# Fitting a helical minibinder to an HPt domain

The binder covers a mostly helical surface on an HPt domain-containing protein from Nereida. That surface mixes leucine, isoleucine, valine and phenylalanine with several acidic side chains, a lysine and some small residues. The 74-residue minibinder meets it with its first and third helices.

Target sequence: MIDWAQVRALQSDVGDEIFDEVVKIFDIETRGLIGALEGSTTDAERSKIAHGIRGSAVNFGMSDVVEAAKQIEQQPENVAHVATLRQAYDSTIDVFLTNLGAKRLNQEFG

Starting binder: MENEKEEEAFFIMDVLQRIIRILTNFSKKKLGPDEVLYKLDKLEELVPYASSDESGKRFIRLIRKLKEEVKKKQ

Every structure and binding verdict here comes from computation, not experiment. Each design is made from, and compared with, the best one so far, which I call the template. Edits always refer to binder residues.

## 1. Met13→Arg, Ile20→Ala, Lys28→Gln, Leu62→Met

This design is a far poorer predicted binder. In the template, Met13 lies against the target's Glu29 and Leu33, Ile20 against its Val22, Asn59 and Phe60, and Leu62 against its Glu21 and Val22, while Lys28 is peripheral. The variant cannot be placed reliably, so its contacts are unknown. Disturbing several hydrophobic contacts at once is a plausible cause.

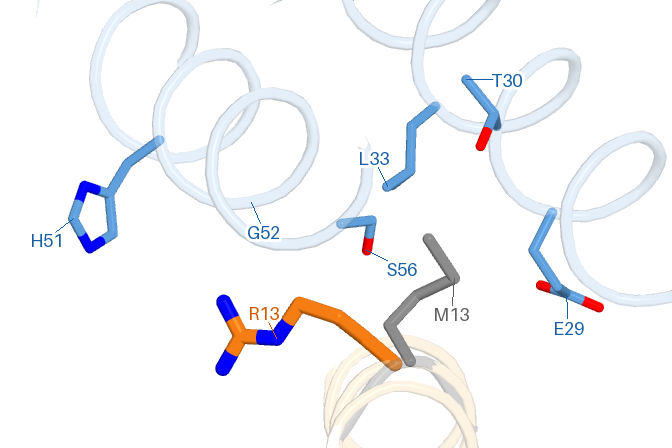
Met13→Arg laid onto the template's pose near target Glu29, Leu33 and Ser56, with the old side chain gray, the new one orange and target residues blue. In every panel, a dashed line is a polar contact in that particular model; the text follows the consensus of the predictions, so the two can differ.

## 2. Leu66→Phe

Predicted binding is about the same, so the template keeps leucine. Leu66, on helix 3, touches target Val14 and Ile18, whereas the ring keeps only Val14. Nearby, binder Lys65 gains a salt bridge to target Glu17 and binder Leu62 loses target Glu21. The extra bulk seems merely to redistribute contacts.

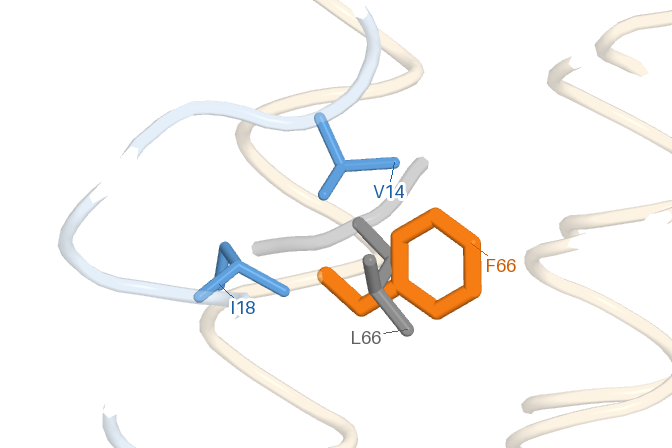
Leu66→Phe beside target Val14 and Ile18.

## 3. Ile12→Ser, Ile20→Arg, Leu23→Gln, Leu62→Lys

The result is a poorer predicted binder, with no dependable placement on the target. Originally Ile12 meets target Glu29, Leu23 covers target Val14, and Ile20 and Leu62 share target Val22. All four become polar or charged, which probably suits the valine surfaces badly, since burying such groups costs them their hydration.

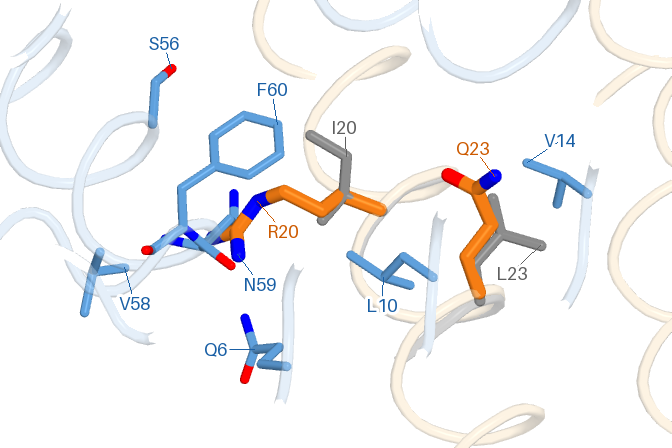
Ile20→Arg and Leu23→Gln laid onto the template's pose near target Val14, Asn59 and Phe60.

## 4. Ala9→Arg

This edit makes a better predicted binder and enters the template. Alanine, on helix 1, only grazes target Glu29. Arginine forms a salt bridge with it and also lies along target Gly32 and Leu33. Both parts of the side chain appear useful: the methylene stem covers surface beyond alanine's reach, and the positive tip finds an acid.

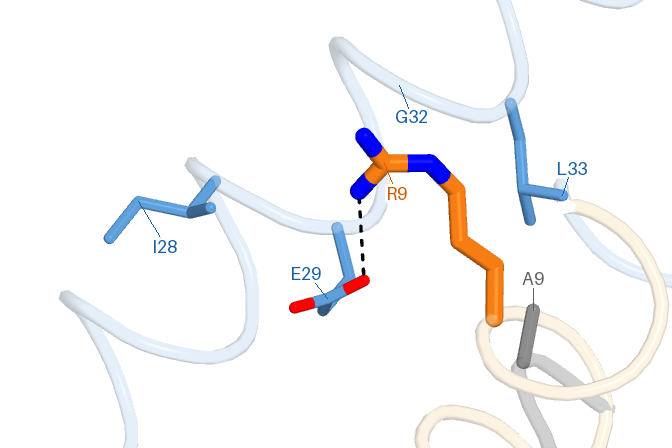
Ala9→Arg with target Glu29, Gly32 and Leu33.

## 5. Phe10→Leu

The design is neither a better nor a poorer predicted binder, and Phe10 stays. Leucine retains the ring's contacts with target Leu33 and Lys48 but gives up target Ile49. An aromatic side chain therefore looks unnecessary at this point on helix 1.

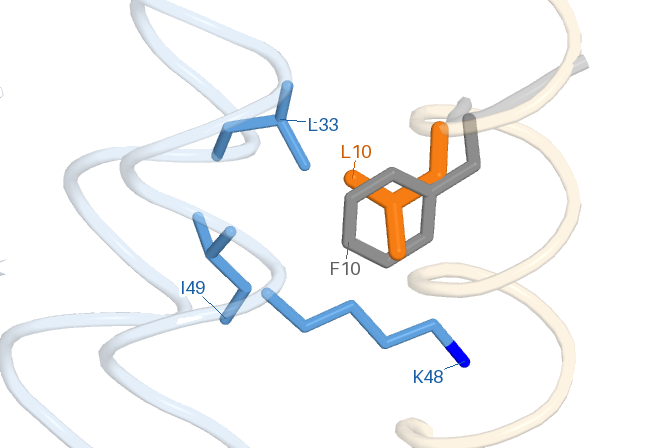
Phe10→Leu against target Leu33, Lys48 and Ile49.

## 6. Glu6→Leu, Arg9→Glu, Phe10→Val, Leu16→Glu

Together these give a much poorer predicted binder. Leu6 rests on target Glu45 and Ile49, but Glu9 loses the bridge to target Glu29, and Val10 reaches only target Lys48. Leu16 covers target Ile25 and Phe26 in the template; glutamate keeps Phe26 and hydrogen-bonds to target Ser56. That bond may not repay putting a charge against a hydrophobic patch, though no edit is isolated.

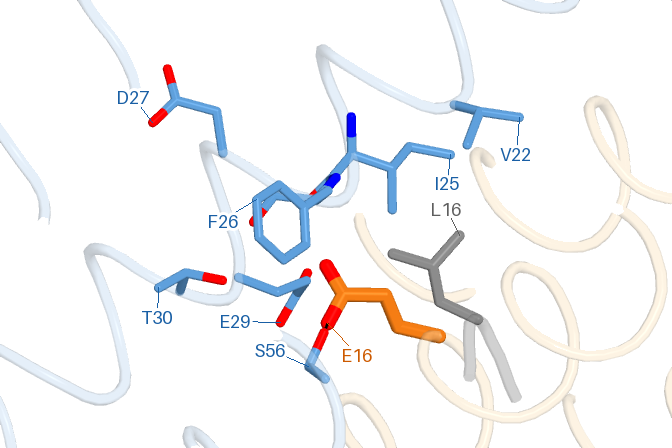
Leu16→Glu among target Ile25, Phe26 and Ser56.

## 7. Arg9→Glu, Phe10→Trp, Phe59→Trp, Glu69→Ala

Predicted binding is far poorer. Neither Glu9 nor Trp10 holds a lasting contact, so these positions give up the bridge to target Glu29 and their cover of target Leu33. On helix 3, Trp59 keeps target Ile25 and adds Glu29, while position 69 remains marginal. The losses on helix 1 probably outweigh that addition.

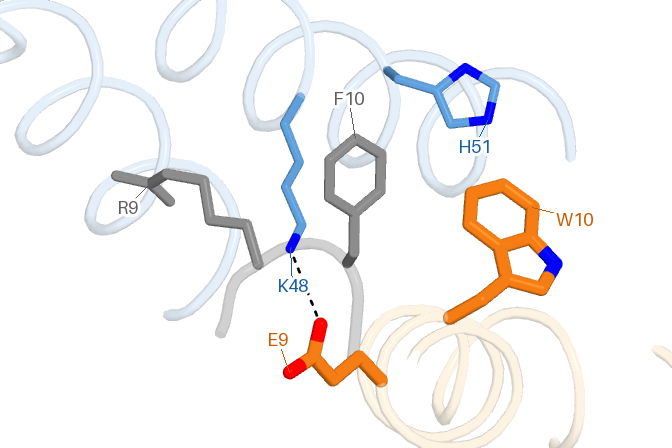
Phe10→Trp and Arg9→Glu near target Lys48 and His51, with the old binder laid onto the new pose.

## 8. Glu6→Ser, Lys73→Arg

This pair yields a poorer predicted binder. Serine removes an awkward negative charge beside target Glu45, but also loses Glu6's contact with target Ile49. Arg73 trades lysine's salt bridge with target Asp13 for hydrogen bonds to the backbone of target Ser12 and Asp13. Relieving the repulsion apparently does not cover the losses.

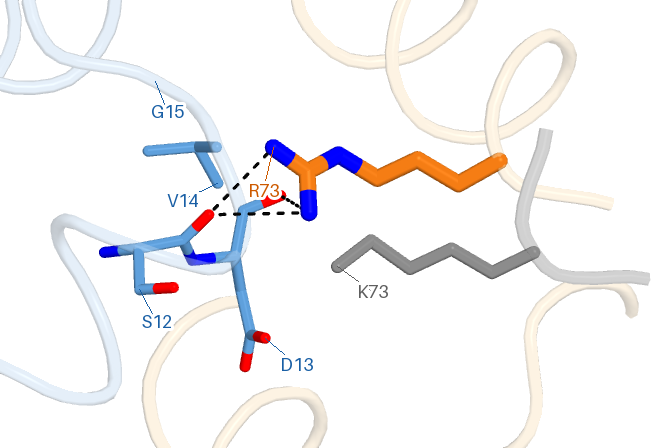
Lys73→Arg beside target Ser12 and Asp13.

## 9. Arg9→Tyr, Phe10→Gln, Leu16→Ala, Leu23→Phe

The variant is a poorer predicted binder. Tyr9 covers target Gly32, Leu33 and Ala36 but cannot form a salt bridge, Gln10 keeps only target Lys48, and Ala16 leaves target Ile25 and Phe26 for Glu29. Phe23 extends from target Val14 to Ile18 and Val22. The binder also shifts on the target, which makes blame hard to assign.

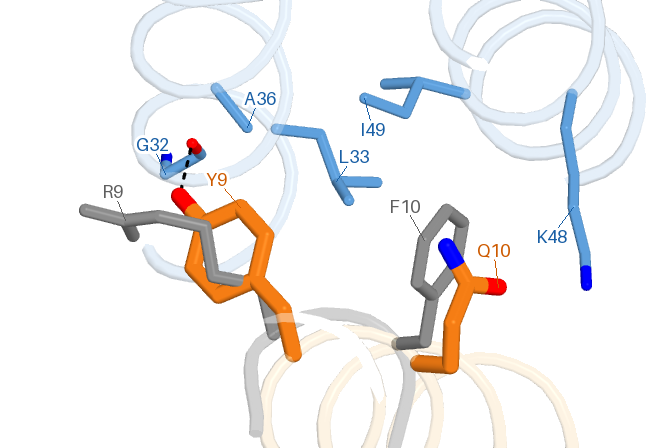
Arg9→Tyr and Phe10→Gln near target Leu33, Ala36 and Lys48, with the old binder laid onto the new pose.

## 10. Thr24→Ser, Lys73→Asp

These edits produce a poorer predicted binder. Thr24 only brushes target Gln6 and Leu10, and serine has no stable partner. Asp73 loses lysine's salt bridge to target Asp13, and binder Ile20 slips off target Val22. The charge reversal is the likelier cause, given how little Thr24 touches, but the two are not separated here.

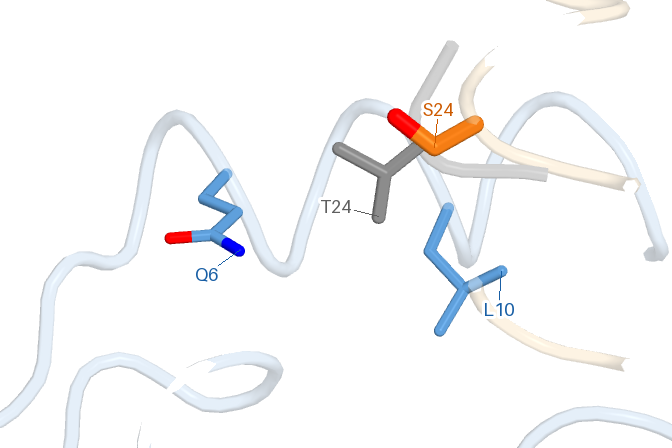
Thr24→Ser near target Gln6 and Leu10.

## 11. Ile12→Glu, Thr24→Ala, Arg58→Lys, Leu66→Gln

A far poorer predicted binder results. Glu12 still lies on target Glu29, now setting acid against acid. Lys58 loses arginine's contacts with target Glu21 and Ile25, Gln66 keeps target Ile18 but not Val14, and position 24 stays marginal. Charge repulsion and thinner hydrophobic cover could both contribute.

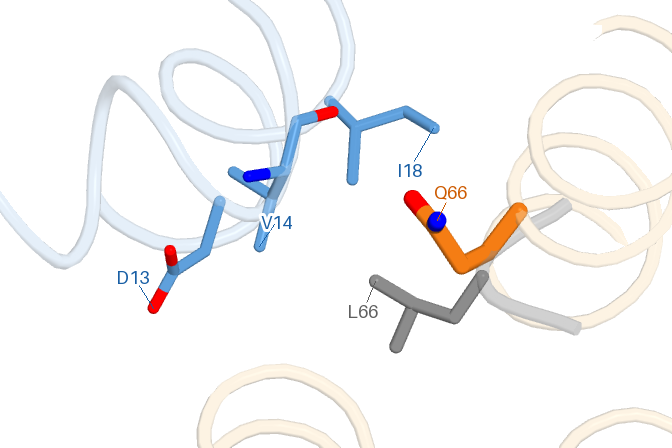
Leu66→Gln with target Asp13, Val14 and Ile18.

## 12. Gln17→His, Ser27→Lys, Leu62→Asn, Lys65→Arg

This combination is a poorer predicted binder. Hydrogen bonds change partners: position 17 moves from the target's Gly52 backbone to its Asn59, and position 27 from its Asp13 to its Ser12 backbone. Asn62 exchanges target Val22 for Ile18, and Arg65 loses the bridge to target Glu17. Keeping a positive charge evidently does not guarantee keeping a salt bridge.

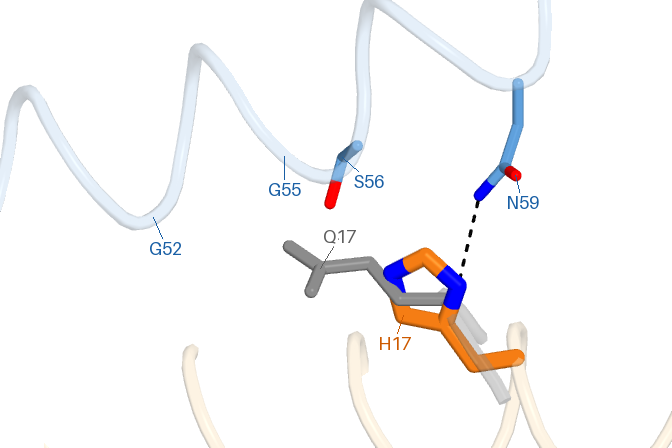
Gln17→His near target Gly52, Gly55 and Asn59.

## 13. Glu2→Arg, Glu6→Ile, Leu23→Met, Asp41→Ser

The design is a better predicted binder, and all four edits carry forward. Where Glu2 has no regular partner, Arg2 bridges to target Glu45 and hydrogen-bonds to the backbone of target Ala36. Ile6 removes the like charge beside Glu45 while keeping target Ile49 and adding Ala36, packing that serine lacks in design 8.

Met23 stays on target Val14, and position 41, on helix 2, stays out of contact. The start of helix 1 is thus the likeliest source of the gain, although binder Thr24 also picks up a hydrogen bond to target Asp13.

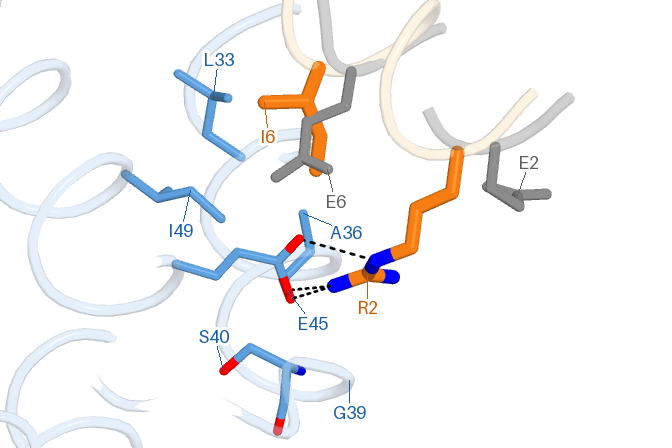
Glu6→Ile and Glu2→Arg with target Ala36, Glu45 and Ile49.

## 14. Arg2→Tyr, Leu62→Arg, Lys65→Glu, Leu66→Tyr

This is a much poorer predicted binder than the new template. Tyr2 loses arginine's links to target Ala36 and Glu45, and Glu65 loses lysine's to target Glu17 and Ile18. Arg62 bridges to target Glu21 but leaves Ile18, which Tyr66 touches just as leucine does. The new ion pair seems inadequate compensation for losses at both ends of the interface.

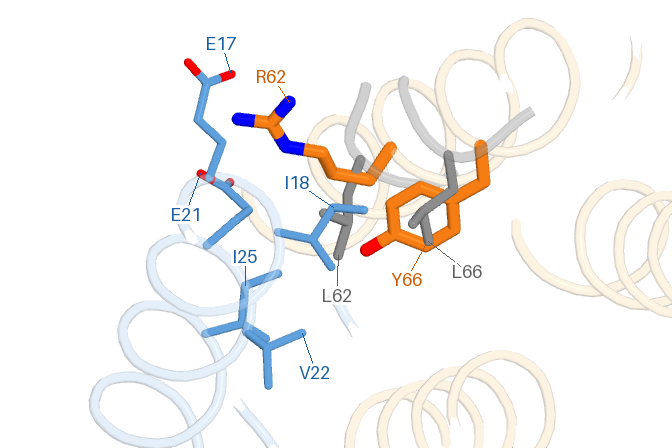
Leu62→Arg and Leu66→Tyr near target Ile18, Glu21 and Val22.

## 15. Arg58→Ser, Phe59→Leu

These edits give a better predicted binder and join the template. Both helix 3 positions touch target Ile25 before and after, and binder Leu62 regains target Val22. Smaller side chains may let the helix settle more comfortably, but the contacts explain little of the gain.

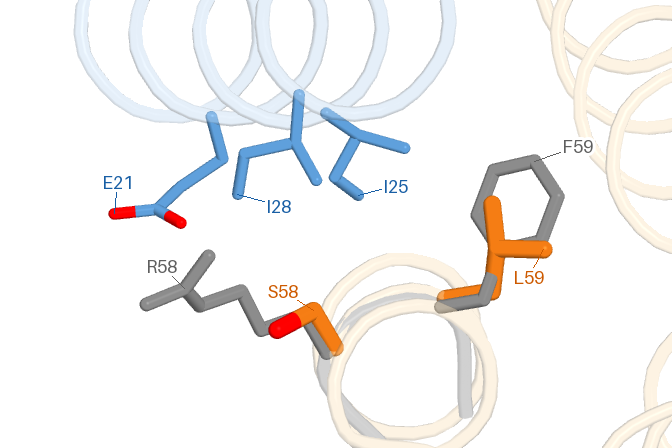
Arg58→Ser and Phe59→Leu around target Ile25.

## 16. Phe10→Leu, Met13→Leu, Thr24→Ser

The outcome is a better predicted binder, which becomes the template. Leu13 keeps methionine's contacts with target Phe26, Glu29 and Ser56 and adds target Leu33. Binder Leu10 again drops target Ile49, and Ser24 loses the hydrogen bond to target Asp13. Since Phe10→Leu alone is neutral in design 5, the branched Leu13 is a reasonable candidate for the gain, but it is never tested alone.

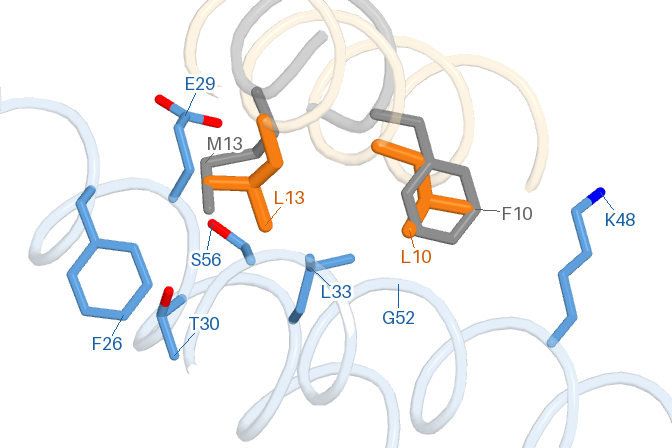
Met13→Leu and Phe10→Leu with target Phe26, Leu33 and Lys48.

## 17. Leu10→Phe, Met23→Gly, Ser27→Lys, Leu62→Trp

Predicted binding becomes far poorer. Phe10 adds target Ile49 and Gly52, but binder Leu13 loses target Leu33. Gly23 has no side chain to replace methionine on target Asp13 and Val14, and Lys27 redirects its hydrogen bond from Asp13 to the target's Ser12 backbone. Trp62 swaps target Glu21 for Val14. The larger rings apparently cannot offset what helix 1 loses.

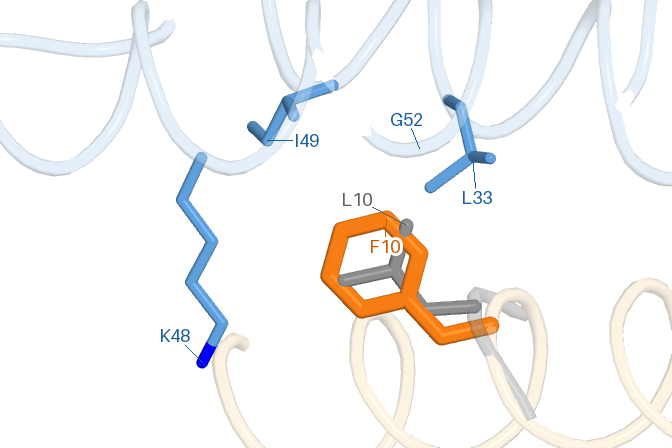
Leu10→Phe among target Leu33, Lys48, Ile49 and Gly52.

## 18. Arg9→Glu, Ile12→Leu, Ser27→Asp

This design is a poorer predicted binder, so the template stands. Glu9 still lies along target Gly32 and Leu33, but faces target Glu29 with a like charge instead of a salt bridge. Asp27 similarly replaces a hydrogen bond to target Asp13 with an acid pair. Leu12 touches Glu29 as isoleucine does, so electrostatic repulsion is the natural suspect.

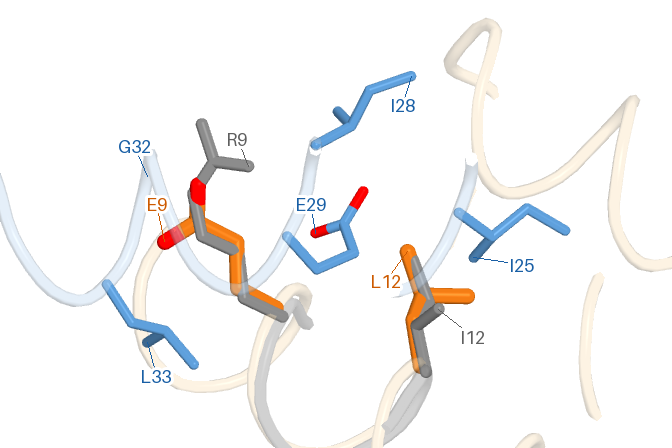
Arg9→Glu and Ile12→Leu beside target Glu29, Gly32 and Leu33.

## The best design and what the target favors

Design 16 is the best overall, a far better predicted binder than the start, with a confidently modelled interface. It carries Glu2→Arg, Glu6→Ile, Ala9→Arg, Phe10→Leu, Met13→Leu, Leu23→Met, Thr24→Ser, Asp41→Ser, Arg58→Ser and Phe59→Leu.

Final binder: MRNEKIEERLFILDVLQRIIRIMSNFSKKKLGPDEVLYKLSKLEELVPYASSDESGKSLIRLIRKLKEEVKKKQ

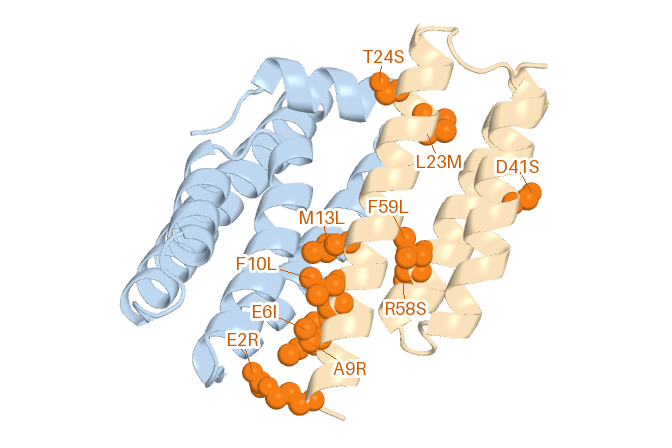
The whole final complex, with the target pale blue, the binder pale orange and side chains that differ from the start as orange spheres.

The predictions favor a stripe of medium-sized hydrophobic side chains along binder helix 1. Binder Ile6, Leu10 and Leu13 cover the target around Leu33 and Ile49. Leu16 sits on target Val22, Ile25 and Phe26, Ile20 reaches target Phe60, and Met23 covers target Val14. On helix 3, Leu62 and Leu66 flank target Ile18, and the compact Ser58 and Leu59 are preferred, as a pair, at target Ile25.

Around that stripe, the predictions favor positive or neutral polar partners for the target's acids. Binder Arg9 opposite target Glu29 has the clearest support, because it improves the design on its own. Binder Arg2 likewise pairs with target Glu45, Lys65 with target Glu17 and Glu21, and Ser27 with target Asp13.

The warnings come from combined edits and are less certain. The predictions disfavor acids at binder positions 9, 12, 27, 65 and 73, small or charged replacements for Leu16 and Ile20, and glycine at 23. Every design that replaces Leu62 also fares worse, so leucine remains the favored choice there.